This site on a Streptomyces site-specific integrase poses a mixed chemical problem. Its helices set glutamates beside small nonpolar and aromatic side chains, while nearby loops carry lysine, arginine, serine and tryptophan. A binder has to cover the nonpolar patches without leaving buried charges unpaired.

Target sequence: MPSRSWTLGEWLAYWLEHIVKPEREHNTYVKYESKVRLYLVPHLGKKSLVKLTPAQIRTFMAALRREKVGASARFEVLRVLRNALNRAMREELVTRNVALLVDMPKVSKDRGTAWNAREAIAFLRSVRAHRLYAACVLVPGPRPPAQ

Starting antibody Fv: VH: EVQLVQSGPELKKPGASVKVSCKASGYRVTYYNMNWVRQAPGQGLEWMGWIFMGDGDTTYADDFKGRFVFSLDTSVSTAYLQISSLKAEDTAVYYCERGPYPHNWGQGTLVTVSS VL: DIQVTQSPSSLSASVGDRVTITCITSTDIDKFLNWYQQKPGKVPKLLISGASKLQPGVPSRFSGSGSGTDFTLTISSLQPEDVATYYCLQDYSEPYTFGQGTKVEIK

This is the structural model for those sequences.
Amino acid sequence: MPSRSWTLGEWLAYWLEHIVKPEREHNTYVKYESKVRLYLVPHLGKKSLVKLTPAQIRTFMAALRREKVGASARFEVLRVLRNALNRAMREELVTRNVALLVDMPKVSKDRGTAWNAREAIAFLRSVRAHRLYAACVLVPGPRPPAQ
Amino acid sequence: EVQLVQSGPELKKPGASVKVSCKASGYRVTYYNMNWVRQAPGQGLEWMGWIFMGDGDTTYADDFKGRFVFSLDTSVSTAYLQISSLKAEDTAVYYCERGPYPHNWGQGTLVTVSS
Amino acid sequence: DIQVTQSPSSLSASVGDRVTITCITSTDIDKFLNWYQQKPGKVPKLLISGASKLQPGVPSRFSGSGSGTDFTLTISSLQPEDVATYYCLQDYSEPYTFGQGTKVEIK
Repeated sequence: MPSRSWTLGEWLAYWLEHIVKPEREHNTYVKYESKVRLYLVPHLGKKSLVKLTPAQIRTFMAALRREKVGASARFEVLRVLRNALNRAMREELVTRNVALLVDMPKVSKDRGTAWNAREAIAFLRSVRAHRLYAACVLVPGPRPPAQ
Repeated sequence: EVQLVQSGPELKKPGASVKVSCKASGYRVTYYNMNWVRQAPGQGLEWMGWIFMGDGDTTYADDFKGRFVFSLDTSVSTAYLQISSLKAEDTAVYYCERGPYPHNWGQGTLVTVSS
Repeated sequence: DIQVTQSPSSLSASVGDRVTITCITSTDIDKFLNWYQQKPGKVPKLLISGASKLQPGVPSRFSGSGSGTDFTLTISSLQPEDVATYYCLQDYSEPYTFGQGTKVEIK
């Protein structure tokens, strides 16, 4: 491994090309590459890998929010950073993953199986149509997945 | 493969300016710092500073604050070192260098300053 | 600024000898010290990174050790092709600083 101290940008370049690209599906590589190129390198790329702090990452996440980057995209960016820093820790380049110390943005999507509104309505109509049998099935409370 | 190809040797008179180029290829250039290192004839290596190829931010060692200016052109993946008001003591080989992995040096550019 | 004092300035040894070069830093730099080899008329070549990590393609007779302020490059059995000047570099904090170099020659 590496000849001198890393910046985050230098580590992300190595991680994308030597770890993600050969080990993960192409679609995963494309998703990670875009988040790194569009968000991580421009904001954090010149920061020292070993000196990166949770406060610097919180400042970065706040900047993405001020730039109107959506919550889903901000979630994915932090997840990508966490994955890259987990690998840096396994490679013994850092002693902890500081991105784990930063809260994920809230995403409004249901975390379980997601039903769109049409699926939810269709389920509820189905349940009404089968009142007697639905009493046996409608044990309570499994909510229809919500948005 | 990573390559750093520098511009050819320069012969200059005192008071002139010179611009050395370092063209990078084979990697994600905008993710890395580019370092500049000087070696005067018969002397050791001196770290001059770096430029971040992603946004052009620079750091200079104290002896190189002033007449030495790093710049970049990302459209051609090239870093530049400009030296103004050249002095005889600026005669040296100037290297560009990229790390940390893989670690690569340009071939060096000899700048000679004499009357 | 971190001072780096490299010794000796030069040495002359026979083929097969064990050669030791040292760098001492003015402050604790953990393991952020690198060793370079420069043969006459050539560009520098990285041998050792992080005080002790041998670079790909570098012969195993080269080794590095140390942490904190005291660092050593060792050539276990000097060969004719090892005639060069050797430099250490701290990259713990800017400005990065090279040692002044050690010229190694064969008797």

Each chain is numbered sequentially. Binder residues are marked heavy or light, and all others are the target's. At the start, heavy CDR-H1 lies against the helix bearing target E10 and A13, CDR-H2 meets K46, and CDR-H3 rests on W6 and Y14. Each mutant is compared with the working design, the best so far. No experiment supports these structures or outcomes; all are computed predictions.

## Mutant 1

Q: What does light Y96K, in CDR-L3, do to the starting design?

A: Predicted affinity rises, and the change is kept. Neither the tyrosine nor the lysine holds a steady contact with the target, so the contacts do not explain the gain.

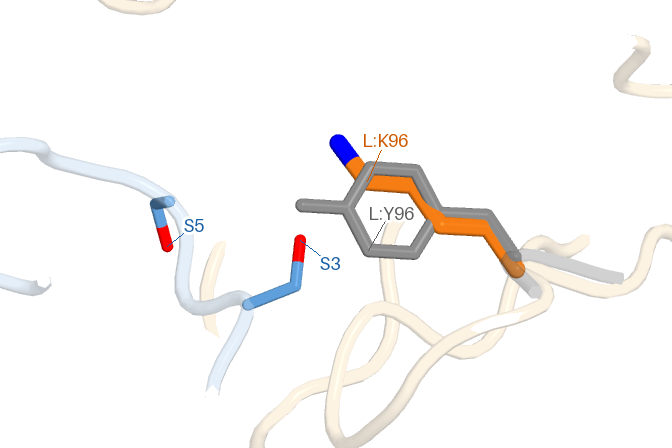
Light Y96K is shown near target S3 and S5, with the old side chain gray, the new one orange and target residues blue. These views use one predicted model apiece and draw its polar contacts as dashes; the text follows the consensus of the predictions, so the two can differ.

## Mutant 2

Q: How does light S93D, also in CDR-L3, fare?

A: The modelled interface improves, and the change joins the working design. The serine has no lasting partner on the target, whereas the aspartate forms a salt bridge with target K51. That new charge pair is the likely source of the gain.

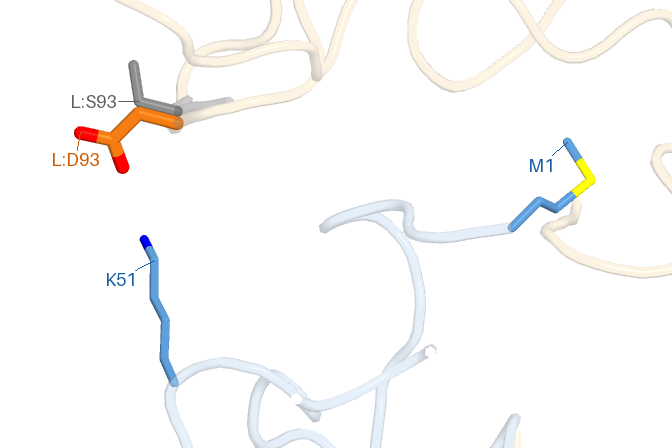
Light S93D is shown with target M1 and K51.

## Mutant 3

Q: What follows from heavy P100G in CDR-H3?

A: It is predicted to be deleterious, so the working design stands. Proline sits against target W6 and E10, which glycine only grazes. Elsewhere, heavy Y101 gains contact with target H18, while heavy R28 loses its contact with A13. The lost packing, or a looser loop, may account for the cost.

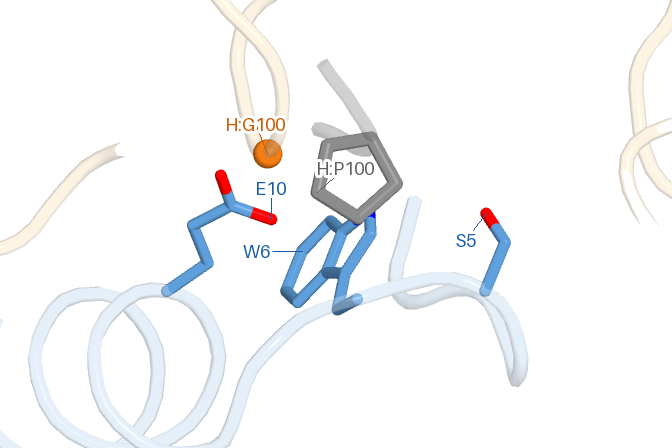
Heavy P100G is shown with target S5, W6 and E10.

## Mutant 4

Q: What is the effect of heavy G99P, one position earlier in the loop?

A: Predicted affinity falls sharply, and glycine stays. Both residues merely brush target E10, so the contacts offer no explanation. Proline may restrict a backbone shape that CDR-H3 needs.

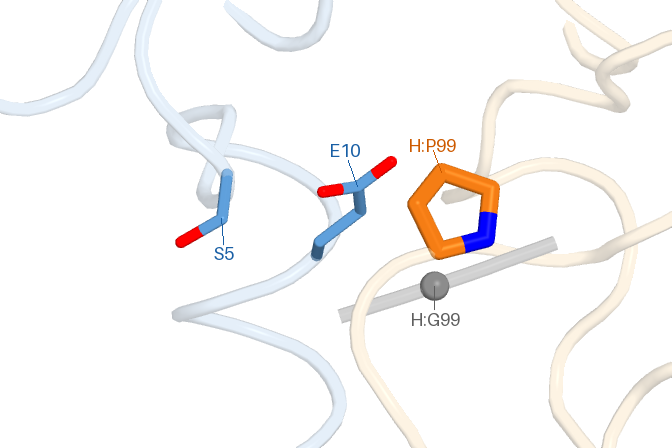
Heavy G99P appears beside target S5 and E10.

## Mutant 5

Q: How does the complex respond to heavy R28V in CDR-H1?

A: The change is predicted to destabilize it and is dropped. Arginine forms salt bridges with target E17 and E33, hydrogen-bonds to Y29 and lies against A13. Valine keeps none of this, and heavy Y31 also loses contact with target G9. A short, neutral side chain seems poorly suited to this acidic patch.

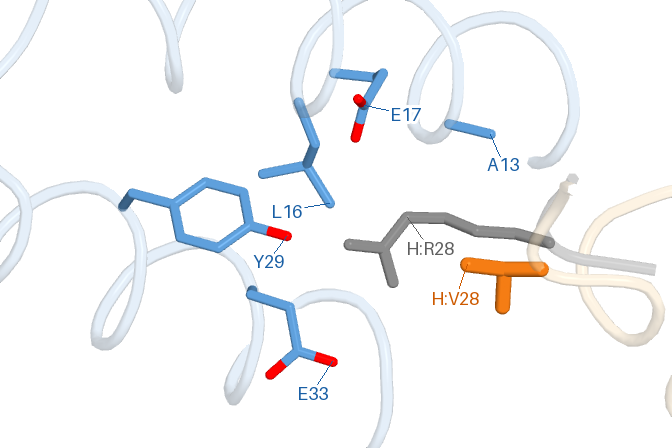
Heavy R28V is shown with target A13, L16, E17, Y29 and E33.

## Mutant 6

Q: What happens with heavy D57I in CDR-H2?

A: The modelled interface deteriorates badly, so aspartate remains. It both rests against target K46 and pairs with its charge, which isoleucine cannot neutralize. That is a plausible cause, but the mutant cannot be placed reliably on the target, so its contacts are unknown.

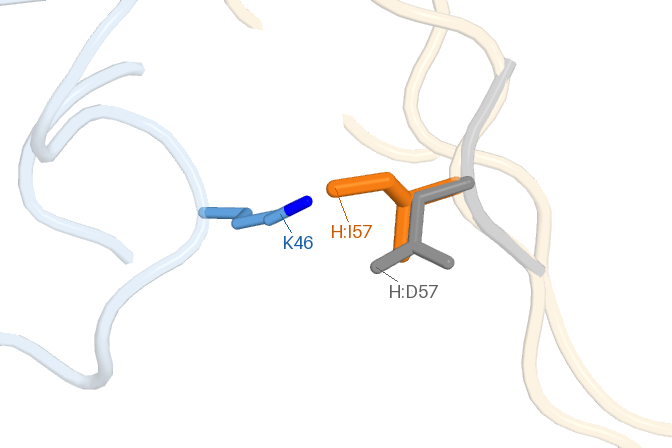
Heavy D57I is overlaid on the earlier design's pose, beside target K46.

## Mutant 7

Q: Heavy Y31H puts a smaller, more polar ring in CDR-H1. What is the result?

A: It is predicted to be strongly deleterious and is not kept. Tyrosine covers target G9, A13, V36 and V41, and its backbone hydrogen-bonds to that of E10. The histidine mutant has no dependable binding geometry; its ring may cover this nonpolar patch poorly.

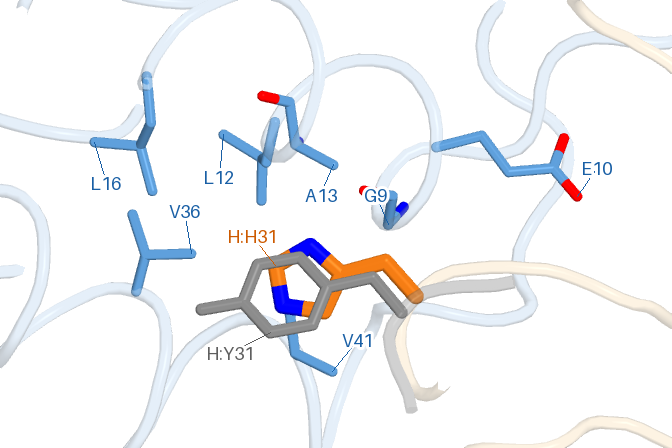
Heavy Y31H is laid onto the earlier pose, with target G9, E10, L12, A13, L16, V36 and V41.

## Mutant 8

Q: What about heavy Y31L, an aliphatic side chain at that position?

A: Predicted affinity falls steeply, and tyrosine is retained. Where this mutant sits is also uncertain. Taken with histidine, it suggests that neither a ring nor hydrophobicity alone suffices, and that the patch around target A13 and V36 prefers tyrosine's size and broad face.

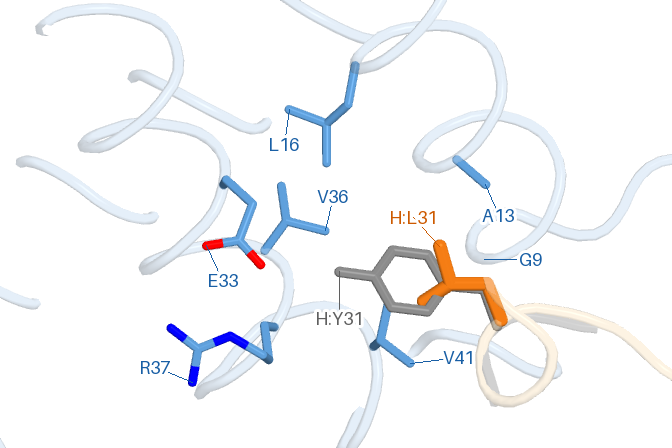
Heavy Y31L is laid onto the earlier pose, with target G9, A13, L16, E33, V36, R37 and V41.

## Mutant 9

Q: Heavy Y101F removes a hydroxyl from CDR-H3. How does it compare?

A: The modelled interface deteriorates, and the change is discarded. Either ring lies against target W6 and Y14, so the contacts leave the loss unexplained. The hydroxyl may suit a partly solvated position.

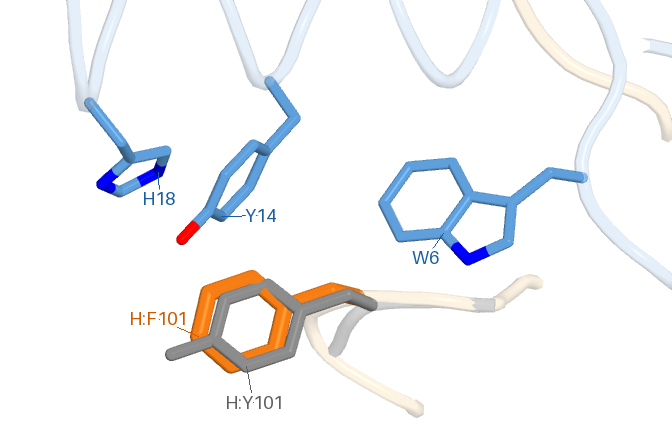
Heavy Y101F appears with target W6, Y14 and H18.

## Mutant 10

Q: What does heavy P100L do in CDR-H3?

A: It is predicted to destabilize the complex greatly, and the working design is unchanged. Proline fits against target W6 and E10, but no trustworthy pose emerges with leucine. Since glycine costs less, extra bulk may be harder to accommodate here than a gap.

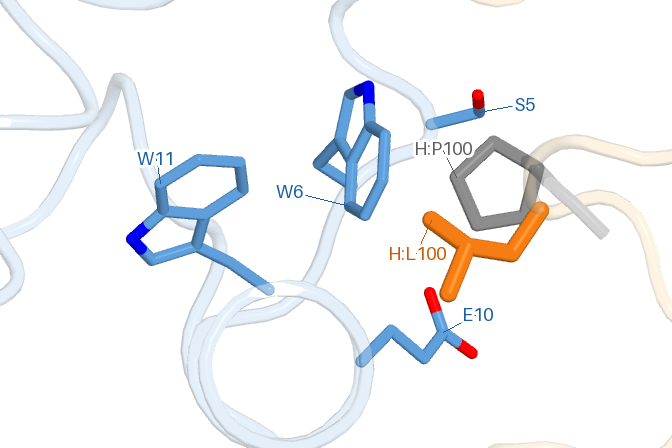
Heavy P100L is superimposed on the earlier pose, with target S5, W6, E10 and W11.

## Mutant 11

Q: How does light F32V, in CDR-L1, turn out?

A: There is a large fall in predicted affinity, so phenylalanine stays. In the working design its ring lies along target S3 and R4, while valine reaches only R4. The smaller side chain probably covers too little of this loop.

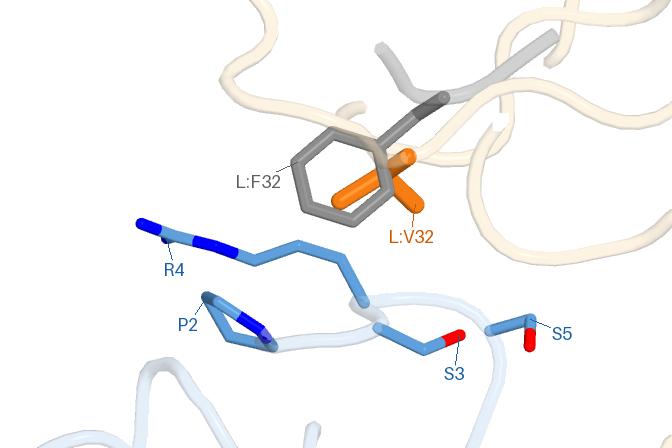
Light F32V is shown with target P2, S3, R4 and S5.

## Mutant 12

Q: What comes of combining heavy Y101I/light F32H/light K53I?

A: The set is predicted to be highly deleterious, and none of it is kept. Beforehand, heavy Y101 contacts target W6 and Y14, light F32 contacts S3 and R4, and light K53, in CDR-L2, has no steady target partner. The mutant's placement is unresolved. Disturbed aromatic packing is a reasonable guess, but no single change can be blamed.

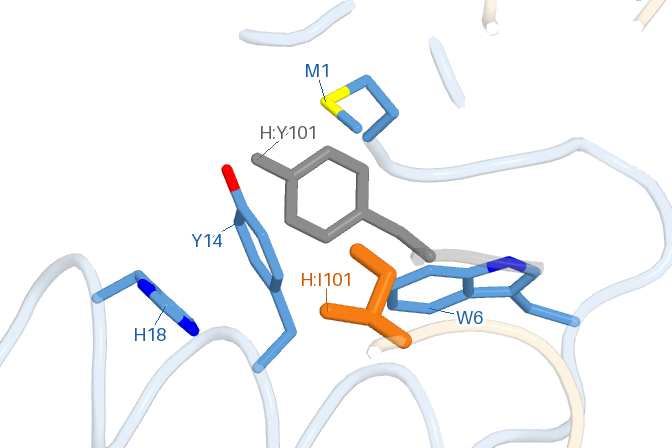
Heavy Y101I is shown with target M1, W6, Y14 and H18.

## Mutant 13

Q: What comes of heavy N33I/M34L/P100G, spanning CDR-H1 and CDR-H3?

A: The combination is predicted to be beneficial, and all three changes enter the working design. Heavy N33 has a backbone hydrogen bond with target E10; isoleucine instead nestles against T7 and K46, where it can cover their nonpolar carbons. Heavy position 34 makes no steady target contact either way, and heavy G100 only skims W6 and E10, where proline packs.

Elsewhere, heavy W50 now meets target K46, light F32 meets V50, and light Y92 gains a backbone hydrogen bond with K51, while heavy Y31 loses its backbone bond to E10. Heavy P100G alone is predicted to be deleterious, so one or both of its companions presumably offset or alter its effect.

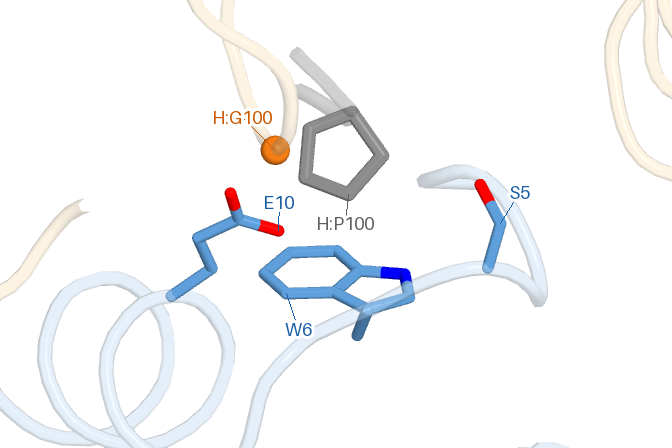
Heavy P100G is shown in this mutant with target S5, W6 and E10.

## Mutant 14

Q: How does heavy Y31A/D55A/G99V, with a change in each heavy CDR, compare?

A: Predicted affinity falls far below that of the working design, which stands. The changes remove the heavy Y31 ring from its nonpolar patch, delete the heavy D55 charge that pairs with target K46, and add bulk near E10. With the mutant's position in doubt, any of these could contribute.

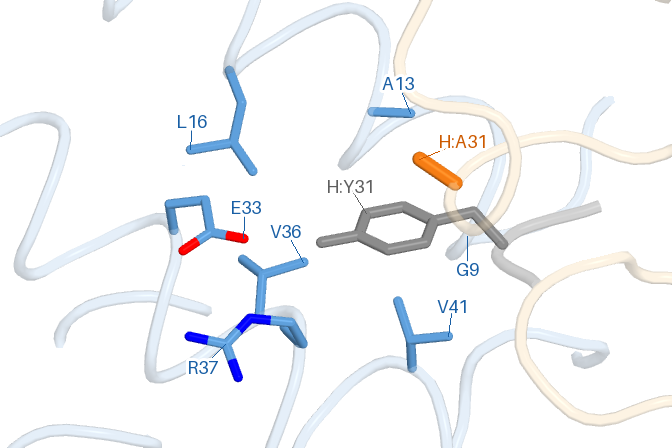
Heavy Y31A is shown with target G9, A13, L16, E33, V36, R37 and V41.

## Mutant 15

Q: What is the effect of heavy I33Y/heavy G99L/light D93Y?

A: The modelled interface deteriorates severely, and the changes are rejected. Heavy Y33 keeps isoleucine's contacts with target T7 and K46, and heavy L99 trades a glancing contact with E10 for a backbone hydrogen bond to R4. Light Y93 gives up the salt bridge and scarcely reaches K51, although light Y92 now leans on that lysine. Packing is also lost between heavy W50 and target K46, and between light D91 and target S5. The broken charge pair may matter, but it is not isolated here.

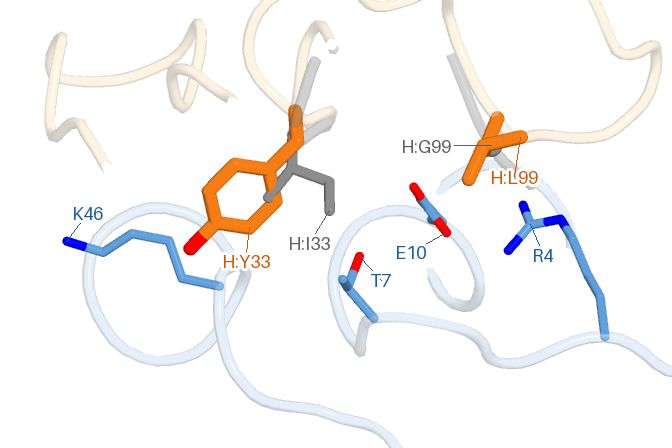
Heavy I33Y/G99L is shown with target R4, T7, E10 and K46.

## The resulting design

The best design is mutant 13, which carries light S93D/Y96K and heavy N33I/M34L/P100G. Its predicted affinity is far above that of the starting design, and its interface is modelled with confidence.

Final sequence: VH: EVQLVQSGPELKKPGASVKVSCKASGYRVTYYILNWVRQAPGQGLEWMGWIFMGDGDTTYADDFKGRFVFSLDTSVSTAYLQISSLKAEDTAVYYCERGGYPHNWGQGTLVTVSS VL: DIQVTQSPSSLSASVGDRVTITCITSTDIDKFLNWYQQKPGKVPKLLISGASKLQPGVPSRFSGSGSGTDFTLTISSLQPEDVATYYCLQDYDEPKTFGQGTKVEIK

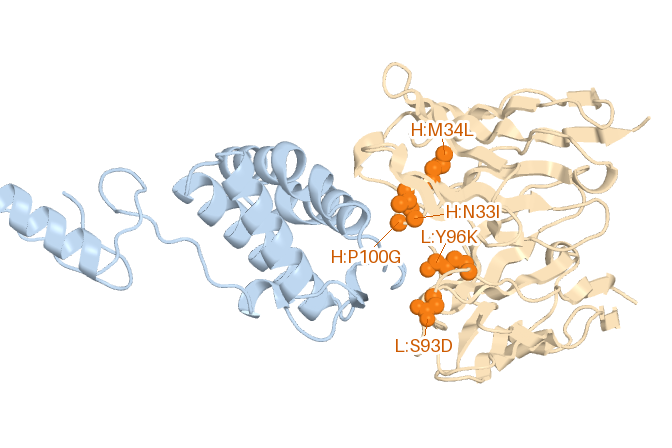
The whole final complex is shown with the target pale blue, the binder pale orange and side chains that differ from the start as orange spheres.

The predictions favor matched charges: arginine at heavy 28 for target E17 and E33, aspartate at heavy 57 for K46, and aspartate at light 93 for K51. Heavy D55 and light D30 also pair with target K46 and R4 respectively, though neither is tested alone.

They also favor large aromatic side chains: tyrosine at heavy 31 over target G9, A13, V36 and V41, tyrosine at heavy 101 against W6, Y14 and H18, and phenylalanine at light 32 against R4, S5 and V50. Heavy I33, L34 and G100 are favored as a set, and light K96 is favored without an evident contact. The changes to avoid are those that remove these charges, shrink these aromatic side chains, or put larger residues at heavy 99 and 100.